# Mutating an antibody Fv against a DUF7508 protein

The target is a DUF7508 domain-containing protein from Thermococcaceae, possibly a single domain of it: MEGLKTTIAKGWFKFTKEDIFREAVNLYGVYELISGNGEILYVGVGNLRDELLTHLPSGSDPIMGASYFRYEVTENIDEAEKRQKALLDGYSKKHGELPRFNRKIRKRKS

The starting Fv, with heavy (H:) and light (L:) chains each numbered sequentially, is: VH: EVQLQQSGPELVKPGASVKMSCKASGYEIEFYVTHWVKQKPGQGLEWIGYILLALGTIKYNEKFKGKATLTSDKSSSTAYMELSSLASEDSAVYYCARKDGTIGFGYWGQGTLVTVSA VL: NIMMTQSPSSLAVSAGEKVTMSCKSSQSLFDFEEGKDALAWYQQKPGQSPKLLIYWASNRLSGVPDRFTGSGSGTDFTLTISSVQAEDLAVYYCHQNYDGHTFGGGTKLEIK

Co-folded model of the target and the binder:
């Protein structure tokens, strides 16, 4: 199932405060959170470091069960949103549903 | 429980249009892909396309572009398919279906029979 | 575009006999991310909707009798019914979900 493969080329980083500060930049982009079992839990956009920090257990919008993250920098938020849709389309084509934590779309009202 | 309940049989004239429904229960239709499948009498299954309301994504089998139009309504938890410019080859049972994770179409509606007759 | 070819188109056997039917794809269905082939088998009894039997080529869905076995890989797949029962009267379809969705033409099983 290669047609809608993610183009996020970076490998997975541990989802910890230390690794977010070390590895993530605070530029616009799209990111993925994955569980220890390889399940993509969430695909998000925004200022990457800021957004990733909000999803830690101590953050303002925790995503429990996330073990790893990766991201792709984009020039602006509109490009990030296009990339998010492409990644979500690829996921839903394969799984028939959105990632578990993307099923809260009305909470975001983006 | 996940259930897909489809609208009843349709008897229509050539050149007309028909719109059928697929009501989903047991889940929020907005976040799940709804597929449509055609089966002519005594024949096999043919994938028509799918819709995912949350992303505004609609995909069609090329064979059905211009013939089928897929929509979905969050408030009624119902997916729709409209068939236009009906001809005798459009006489078939039409199913809605949903995947069960990555494994295949685990949930099917009971089918809507469309008969195109003069 | 992936083509799916099933054979035979129909067959008739006595209850208790072993049945084997074939499904071939025009290209490999192997999904590297899953490490499995994106191939499913469905049973459609007369007057009913299709029912999923086998997924990822060889995995039985919960509640499917042990007499149903899926096997094969890549482009060549087989559904085997080890001891056919009267209630197995149906048309059997294979289905690829590697790229889009394609069903095979079906194999109609009749019980003598």
């Amino acid at each position: 199932m290669e047609g809608l493969k993610t183009t996020i080329a970076k490998g997975w980083f541990k989802f910890t405060k230390e690794d977010i500060f070390r590895e993530a930049v605070n530029l616009y982009g799209v990111y993925e959170l994955i569980s220890g079992n390889g399940e993509i839990l969430y695909v998000g956009v925004g200022n990457l470091r800021d957004e990733l920090l909000t999803h830690l257990p101590s953050g303002s919008d925790p995503i429990m069960g996330a073990s790893y993250f990766r991201y792709e920098v984009t020039e602006n938020i509109d490009e990030a949103e296009k990339r998010q849709k492409a990644l979500l389309d690829g996921y839903s084509k394969k799984h028939g549903e959105l990632p578990r934590f993307n099923r809260k779309i009305r909470k975001r009202k983006s | 429980e996940v259930q897909l309940q489809q609208s009843g049989p349709e008897l229509v004239k050539p050149g007309a249009s028909v719109k059928m429904s697929c009501k989903a229960s047991g889940y929020e239709i907005e976040f799940y892909v709804t597929h449509w499948v055609k089966q002519k009498p005594g024949q096999g299954l043919e994938w028509i396309g799918y819709i995912l309301l949350a992303l505004g994504t609609i995909k069609y089998n090329e064979k059905f572009k211009g013939k089928a139009t897929l929509t979905s309504d969050k408030s009624s938890s119902t997916a729709y398919m409209e068939l236009s410019s009906l001809a005798s080859e459009d006489s078939a049972v039409y199913y809605c279906a949903r995947k069960d994770g990555t494994i295949g179409f685990g949930y099917w509606g009971q089918g809507t029979l469309v008969t195109v007759s003069a | 575009n992936i083509m799916m070819t099933q054979s035979p188109s129909s067959l008739a056997v006595s209850a208790g006999e072993k049945v084997t039917m074939s499904c071939k794809s025009s290209q490999s269905l192997f999904d590297f991310e899953e490490g499995k082939d994106a191939l499913a088998w469905y049973q459609q009894k007369p007057g009913q909707s299709p029912k999923l039997l086998i997924y990822w080529a060889s995995n039985r869905l919960s509640g499917v009798p042990d007499r149903f076995t899926g096997s094969g890989s890549g482009t060549d797949f087989t559904l085997t019914i080890s001891s056919v029962q009267a209630e197995d009267l149906a048309v059997y379809y294979c289905h690829q979900n590697y790229d889009g969705h394609t069903f095979g033409g079906g194999t109609k099983l009749e019980i003598k």

All structures and binding effects described here are computed, not measured.

## 1. L:Asp31 and L:Tyr98

Mutating L:aspartate 31 to tyrosine and L:tyrosine 98 to phenylalanine is predicted to destabilize the complex severely. L:Asp31, in CDR-L1, forms a salt bridge with target Lys94, which a neutral tyrosine cannot reproduce; L:Tyr98, in CDR-L3, has no consistent target contact. The mutant cannot be placed confidently on the target. The missing charge is a plausible cause, but neither mutation is isolated.

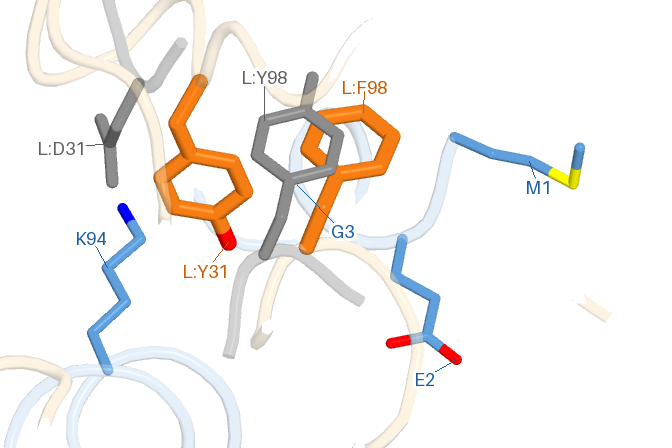
L:aspartate 31 to tyrosine and L:tyrosine 98 to phenylalanine, with old side chains gray, new ones orange, and target residues, including Lys94, blue. These views use one predicted model apiece and draw its polar contacts as dashes; the discussion ignores those that don't recur across predictions.

## 2. H:Leu52

Changing H:leucine 52 to isoleucine comes out ahead in the prediction. In CDR-H2, the leucine only grazes target Ser92 and Leu98, whereas isoleucine packs against Leu98. Both are hydrophobic and equal in size, so branching closer to the backbone probably gives a better fit. This mutant becomes the best design so far.

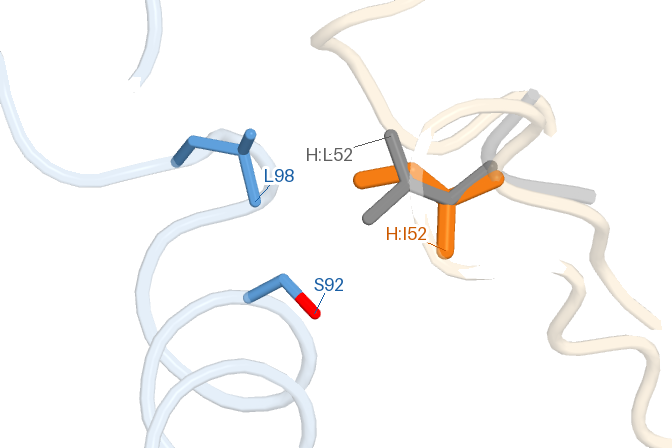
H:leucine 52 to isoleucine, with target Ser92 and Leu98.

## 3. L:Tyr98

Replacing L:tyrosine 98 with leucine is predicted to be harmless but no help. Neither side chain touches the target consistently, and the tyrosine stays. This tolerance points tentatively to L:Asp31 as the trouble in mutant 1.

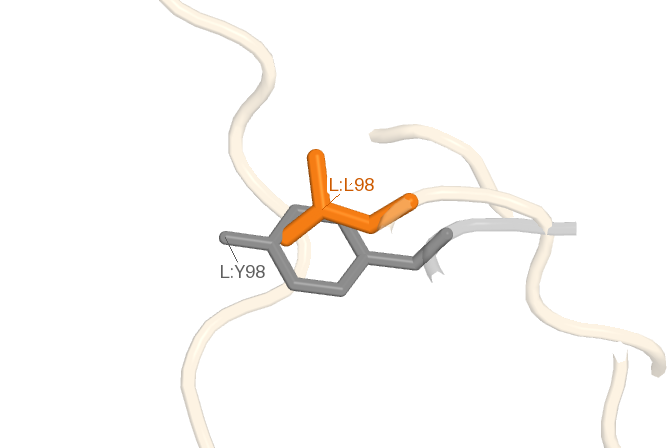
L:tyrosine 98 to leucine, with no target residue near enough to draw.

## 4. H:Phe31 and H:Lys99

With H:phenylalanine 31 to threonine and H:lysine 99 to glutamate, the Fv is far less likely to bind, by the model. H:Phe31, in CDR-H1, rests against target Leu98 and Arg103 and shares a backbone hydrogen bond with Leu98. H:Lys99, in CDR-H3, hydrogen-bonds to the backbone of target Lys94. Threonine offers less packing surface, and glutamate cannot donate that bond. No reliable binding arrangement emerges, and either mutation could be responsible.

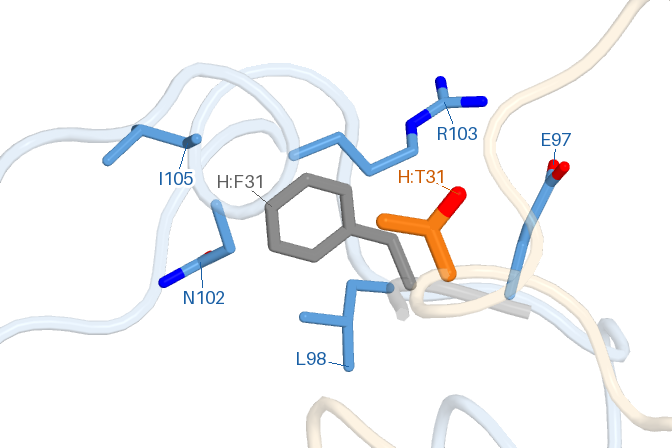
H:phenylalanine 31 to threonine, laid onto the earlier design's pose, with target residues including Leu98 and Arg103.

## 5. H:Asp100

Mutating H:aspartate 100 to leucine leaves the prediction essentially unchanged. This CDR-H3 position makes no lasting target contact, whether charged or hydrophobic. The best design so far retains its aspartate.

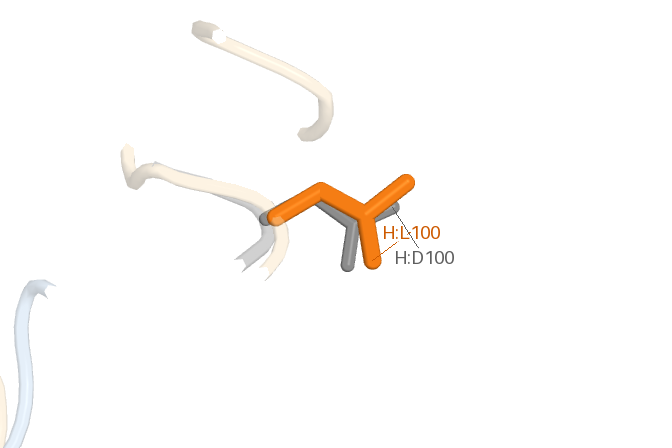
H:aspartate 100 to leucine, with no target residue in drawing range.

## 6. H:Ile52

The mutation of H:isoleucine 52 to asparagine is predicted to be very harmful. Isoleucine packs against target Leu98; with asparagine, the model cannot settle on how the proteins meet. A polar amide is costly to bury against a leucine, so this position appears to need a hydrophobic side chain. Isoleucine stays.

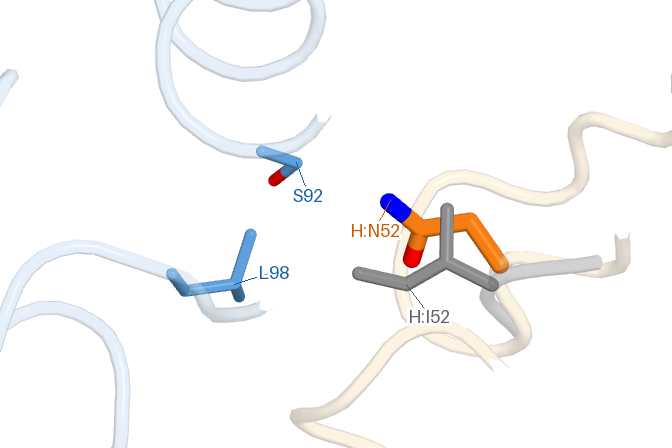
H:isoleucine 52 to asparagine, with target Ser92 and Leu98.

## 7. H:Phe31

Changing H:phenylalanine 31 to tryptophan comes out level in the prediction. Tryptophan preserves the backbone bond to target Leu98 and the packing on Leu98 and Arg103. It also reaches target Lys104 and hydrogen-bonds to the Arg103 backbone, while H:Ala54 gains contact with Leu98. The site evidently has room for a larger ring, but extra contacts need not improve a design, and phenylalanine is kept.

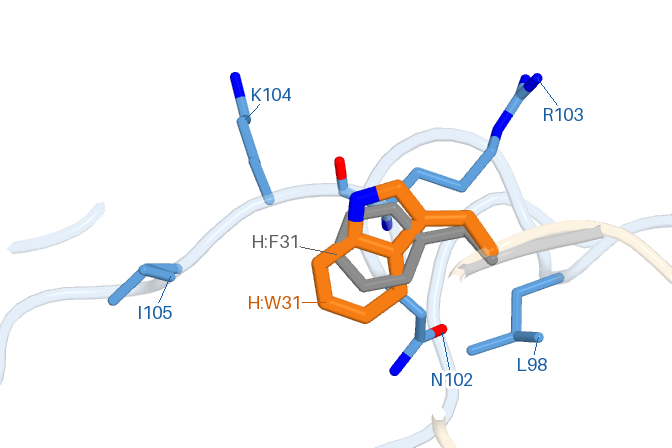
H:phenylalanine 31 to tryptophan, with target residues including Leu98, Arg103 and Lys104.

## 8. H:Ile103

Mutating H:isoleucine 103 to lysine is predicted to stabilize the complex. Neither residue at this CDR-H3 position engages the target consistently, so the contacts do not explain the gain. The mutant, which also carries H:Ile52, becomes the best design so far.

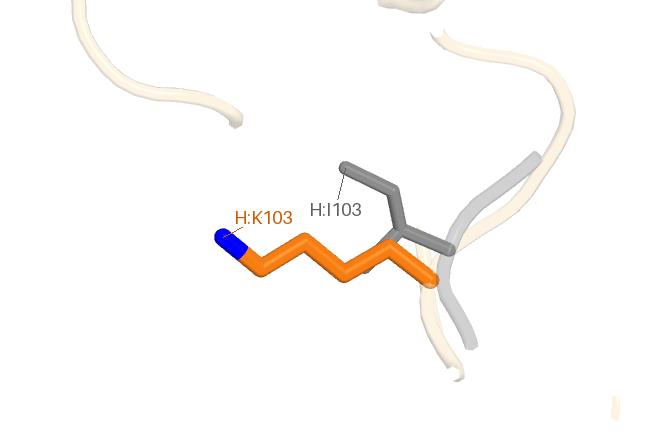
H:isoleucine 103 to lysine, with no target residue close enough to show.

## 9. H:Lys99

Changing H:lysine 99 to tryptophan falls far behind in the prediction. Lysine hydrogen-bonds to the target Lys94 backbone and lies against target Gly96, while the mutant yields no trustworthy complex. A slender, flexible chain with a positive tip probably suits this stretch of backbone as a rigid ring cannot. That reading also fits the glutamate in mutant 4, and lysine remains.

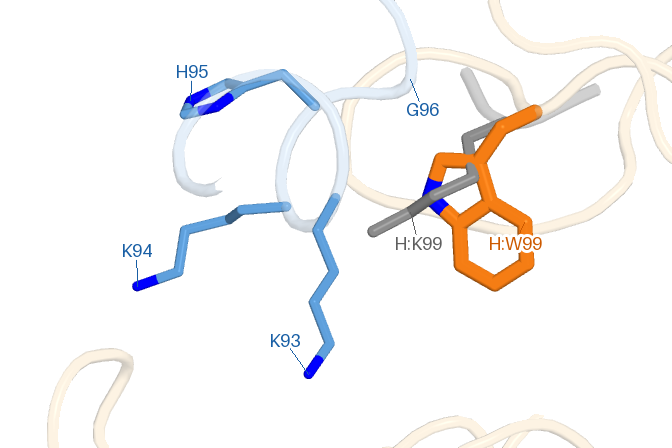
H:lysine 99 to tryptophan, with target Lys93, Lys94, His95 and Gly96.

## 10. H:Tyr32 and H:Gly101

Together, H:tyrosine 32 to methionine and H:glycine 101 to proline are predicted to be strongly destabilizing. H:Tyr32, in CDR-H1, packs against target Glu97 and Arg103 and hydrogen-bonds to Arg103. H:Gly101, in CDR-H3, only brushes target Lys94, His95 and Gly96. Methionine lacks the ring and hydroxyl, while proline restricts the loop's backbone. The mutant's placement is uncertain, and the two effects cannot be separated. Neither mutation is kept.

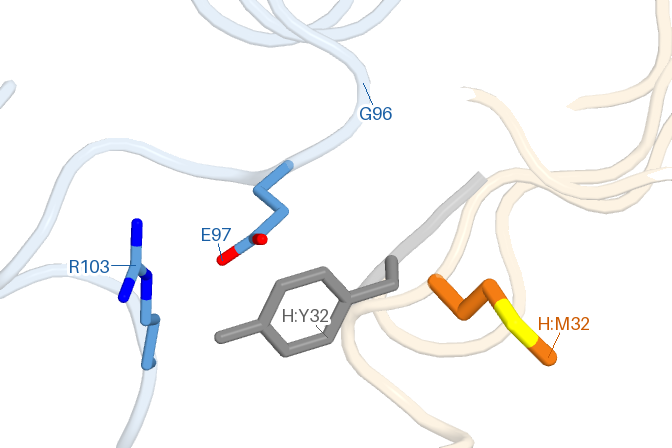
H:tyrosine 32 to methionine, with target Gly96, Glu97 and Arg103.

## 11. H:Thr57

Mutating H:threonine 57 to aspartate makes binding much less likely, by the model. This CDR-H2 threonine hydrogen-bonds to Lys85 and Asp89 on a target helix and packs against Asp89. Aspartate forms a salt bridge with Lys85 but brings negative charge close to Asp89, and H:Tyr32 loses its packing on target Arg103. Repulsion and lost contacts probably outweigh the new bridge, so threonine stays.

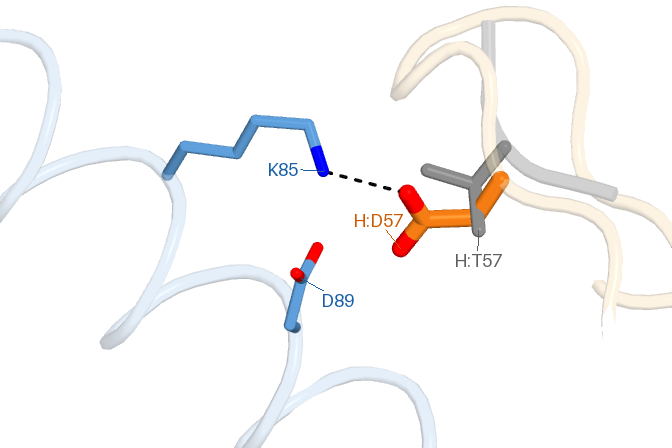
H:threonine 57 to aspartate, with target Lys85 and Asp89.

## 12. H:Thr57

Changing H:threonine 57 to valine is predicted to be harmful. Valine has nearly threonine's shape and packs against target Lys85 and Asp89, but cannot hydrogen-bond to them. Elsewhere, H:Tyr32 gains a hydrogen bond to target Glu97, while H:Tyr50 bonds to target Asp89 and packs on Lys93, without making up the loss. Threonine is retained, its advantage probably a neutral hydroxyl that can partner both charges.

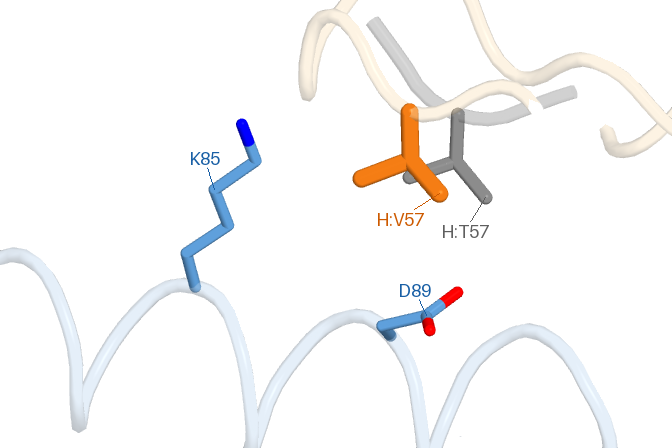
H:threonine 57 to valine, with target Lys85 and Asp89.

## 13. H:Gly101

The mutation of H:glycine 101 to serine has no appreciable predicted effect. Like glycine, serine just skims target Lys94, His95 and Gly96. A small side chain seems to fit here, though that says little about proline. The best design so far keeps glycine.

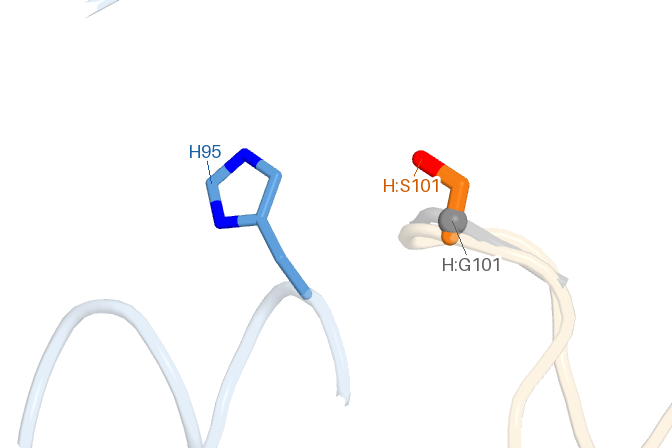
H:glycine 101 to serine, with target His95.

## 14. H:Asp100 and L:Glu34

Combining H:aspartate 100 to leucine with L:glutamate 34 to aspartate is predicted to be helpful. H:Leu100, like the aspartate before it, has no regular target contact. In CDR-L1, the shorter L:Asp34 preserves the salt bridge to target Lys94. The leucine alone was neutral in mutant 5, but that design lacked H:Lys103, so credit remains uncertain, and the contacts offer no clear explanation. Both mutations enter the best design so far.

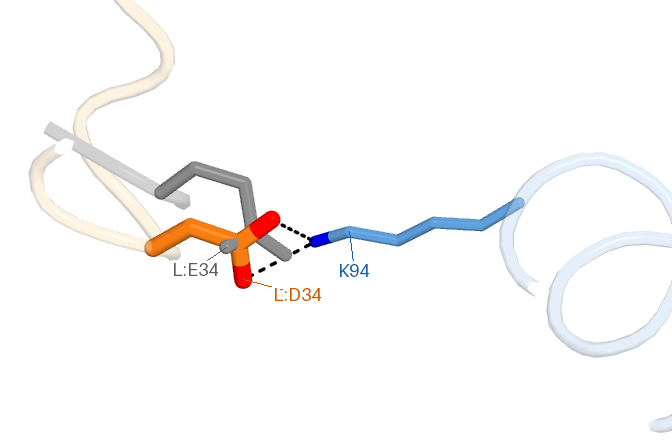
L:glutamate 34 to aspartate, with target Lys94.

## 15. L:Asp34 and L:Gly100

Mutating L:aspartate 34 to glutamate and L:glycine 100 to aspartate comes out about even in the prediction. L:Glu34 keeps the salt bridge to target Lys94 and also packs against it. In CDR-L3, where glycine had no persistent contact, L:Asp100 forms a salt bridge with target Lys93. However, H:Lys59 now sits near that same positive charge, possibly offsetting the attraction. Neither mutation is carried forward.

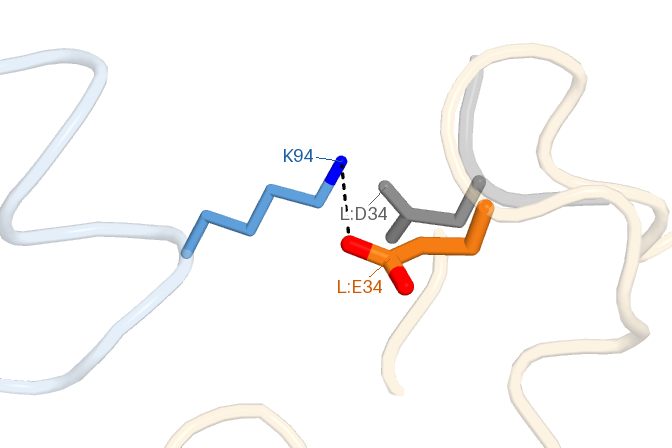
L:aspartate 34 to glutamate, with target Lys94.

## The resulting design

The best design overall is mutant 14, carrying H:Ile52, H:Leu100, H:Lys103 and L:Asp34. It comes out far ahead of the start in the prediction, with a confidently modelled interface.

Its sequence is: VH: EVQLQQSGPELVKPGASVKMSCKASGYEIEFYVTHWVKQKPGQGLEWIGYIILALGTIKYNEKFKGKATLTSDKSSSTAYMELSSLASEDSAVYYCARKLGTKGFGYWGQGTLVTVSA VL: NIMMTQSPSSLAVSAGEKVTMSCKSSQSLFDFEDGKDALAWYQQKPGQSPKLLIYWASNRLSGVPDRFTGSGSGTDFTLTISSVQAEDLAVYYCHQNYDGHTFGGGTKLEIK

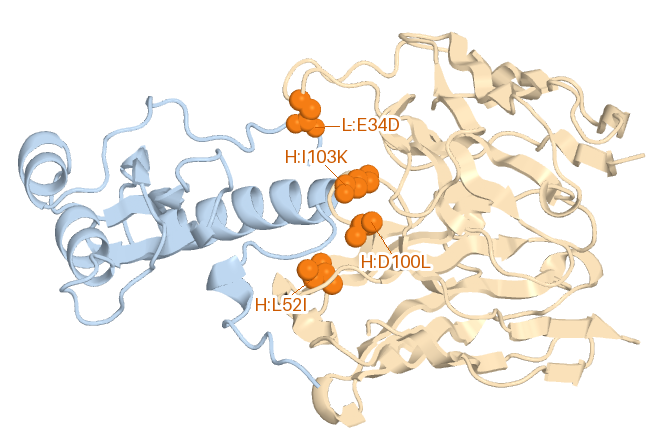
The whole final complex, with the target pale blue, the binder pale orange and side chains that differ from the start as orange spheres.

## What this target wants

The predictions favor hydrophobic side chains around target Leu98: H:Ile52, an aromatic ring at H:31, and H:Leu55, which also covers target Leu88 and Asp89. Nearby, H:Tyr32 engages target Glu97 and Arg103, and H:Val33 shares a backbone hydrogen bond with target Gly96. H:Val33 and H:Leu55 were never varied, and H:Tyr32 only in a pair.

Target Lys94 is met by negative charge from L:Asp31, L:Glu33 and either acid at L:34, while H:Lys99 bonds to its backbone and H:Thr102 packs against it and His95. The oppositely charged target residues Lys85 and Asp89 are best served by the neutral hydroxyl of H:Thr57.

The predictions argue against a polar amide at H:52, bulk at H:99, and an acid or a purely hydrophobic residue at H:57. Paired mutants also suggest caution about removing the charge at L:31, reversing it at H:99, losing the rings at H:31 and H:32, or placing proline at H:101. Added contacts alone do not guarantee a predicted gain, and positions without steady contacts, such as H:103, can still matter.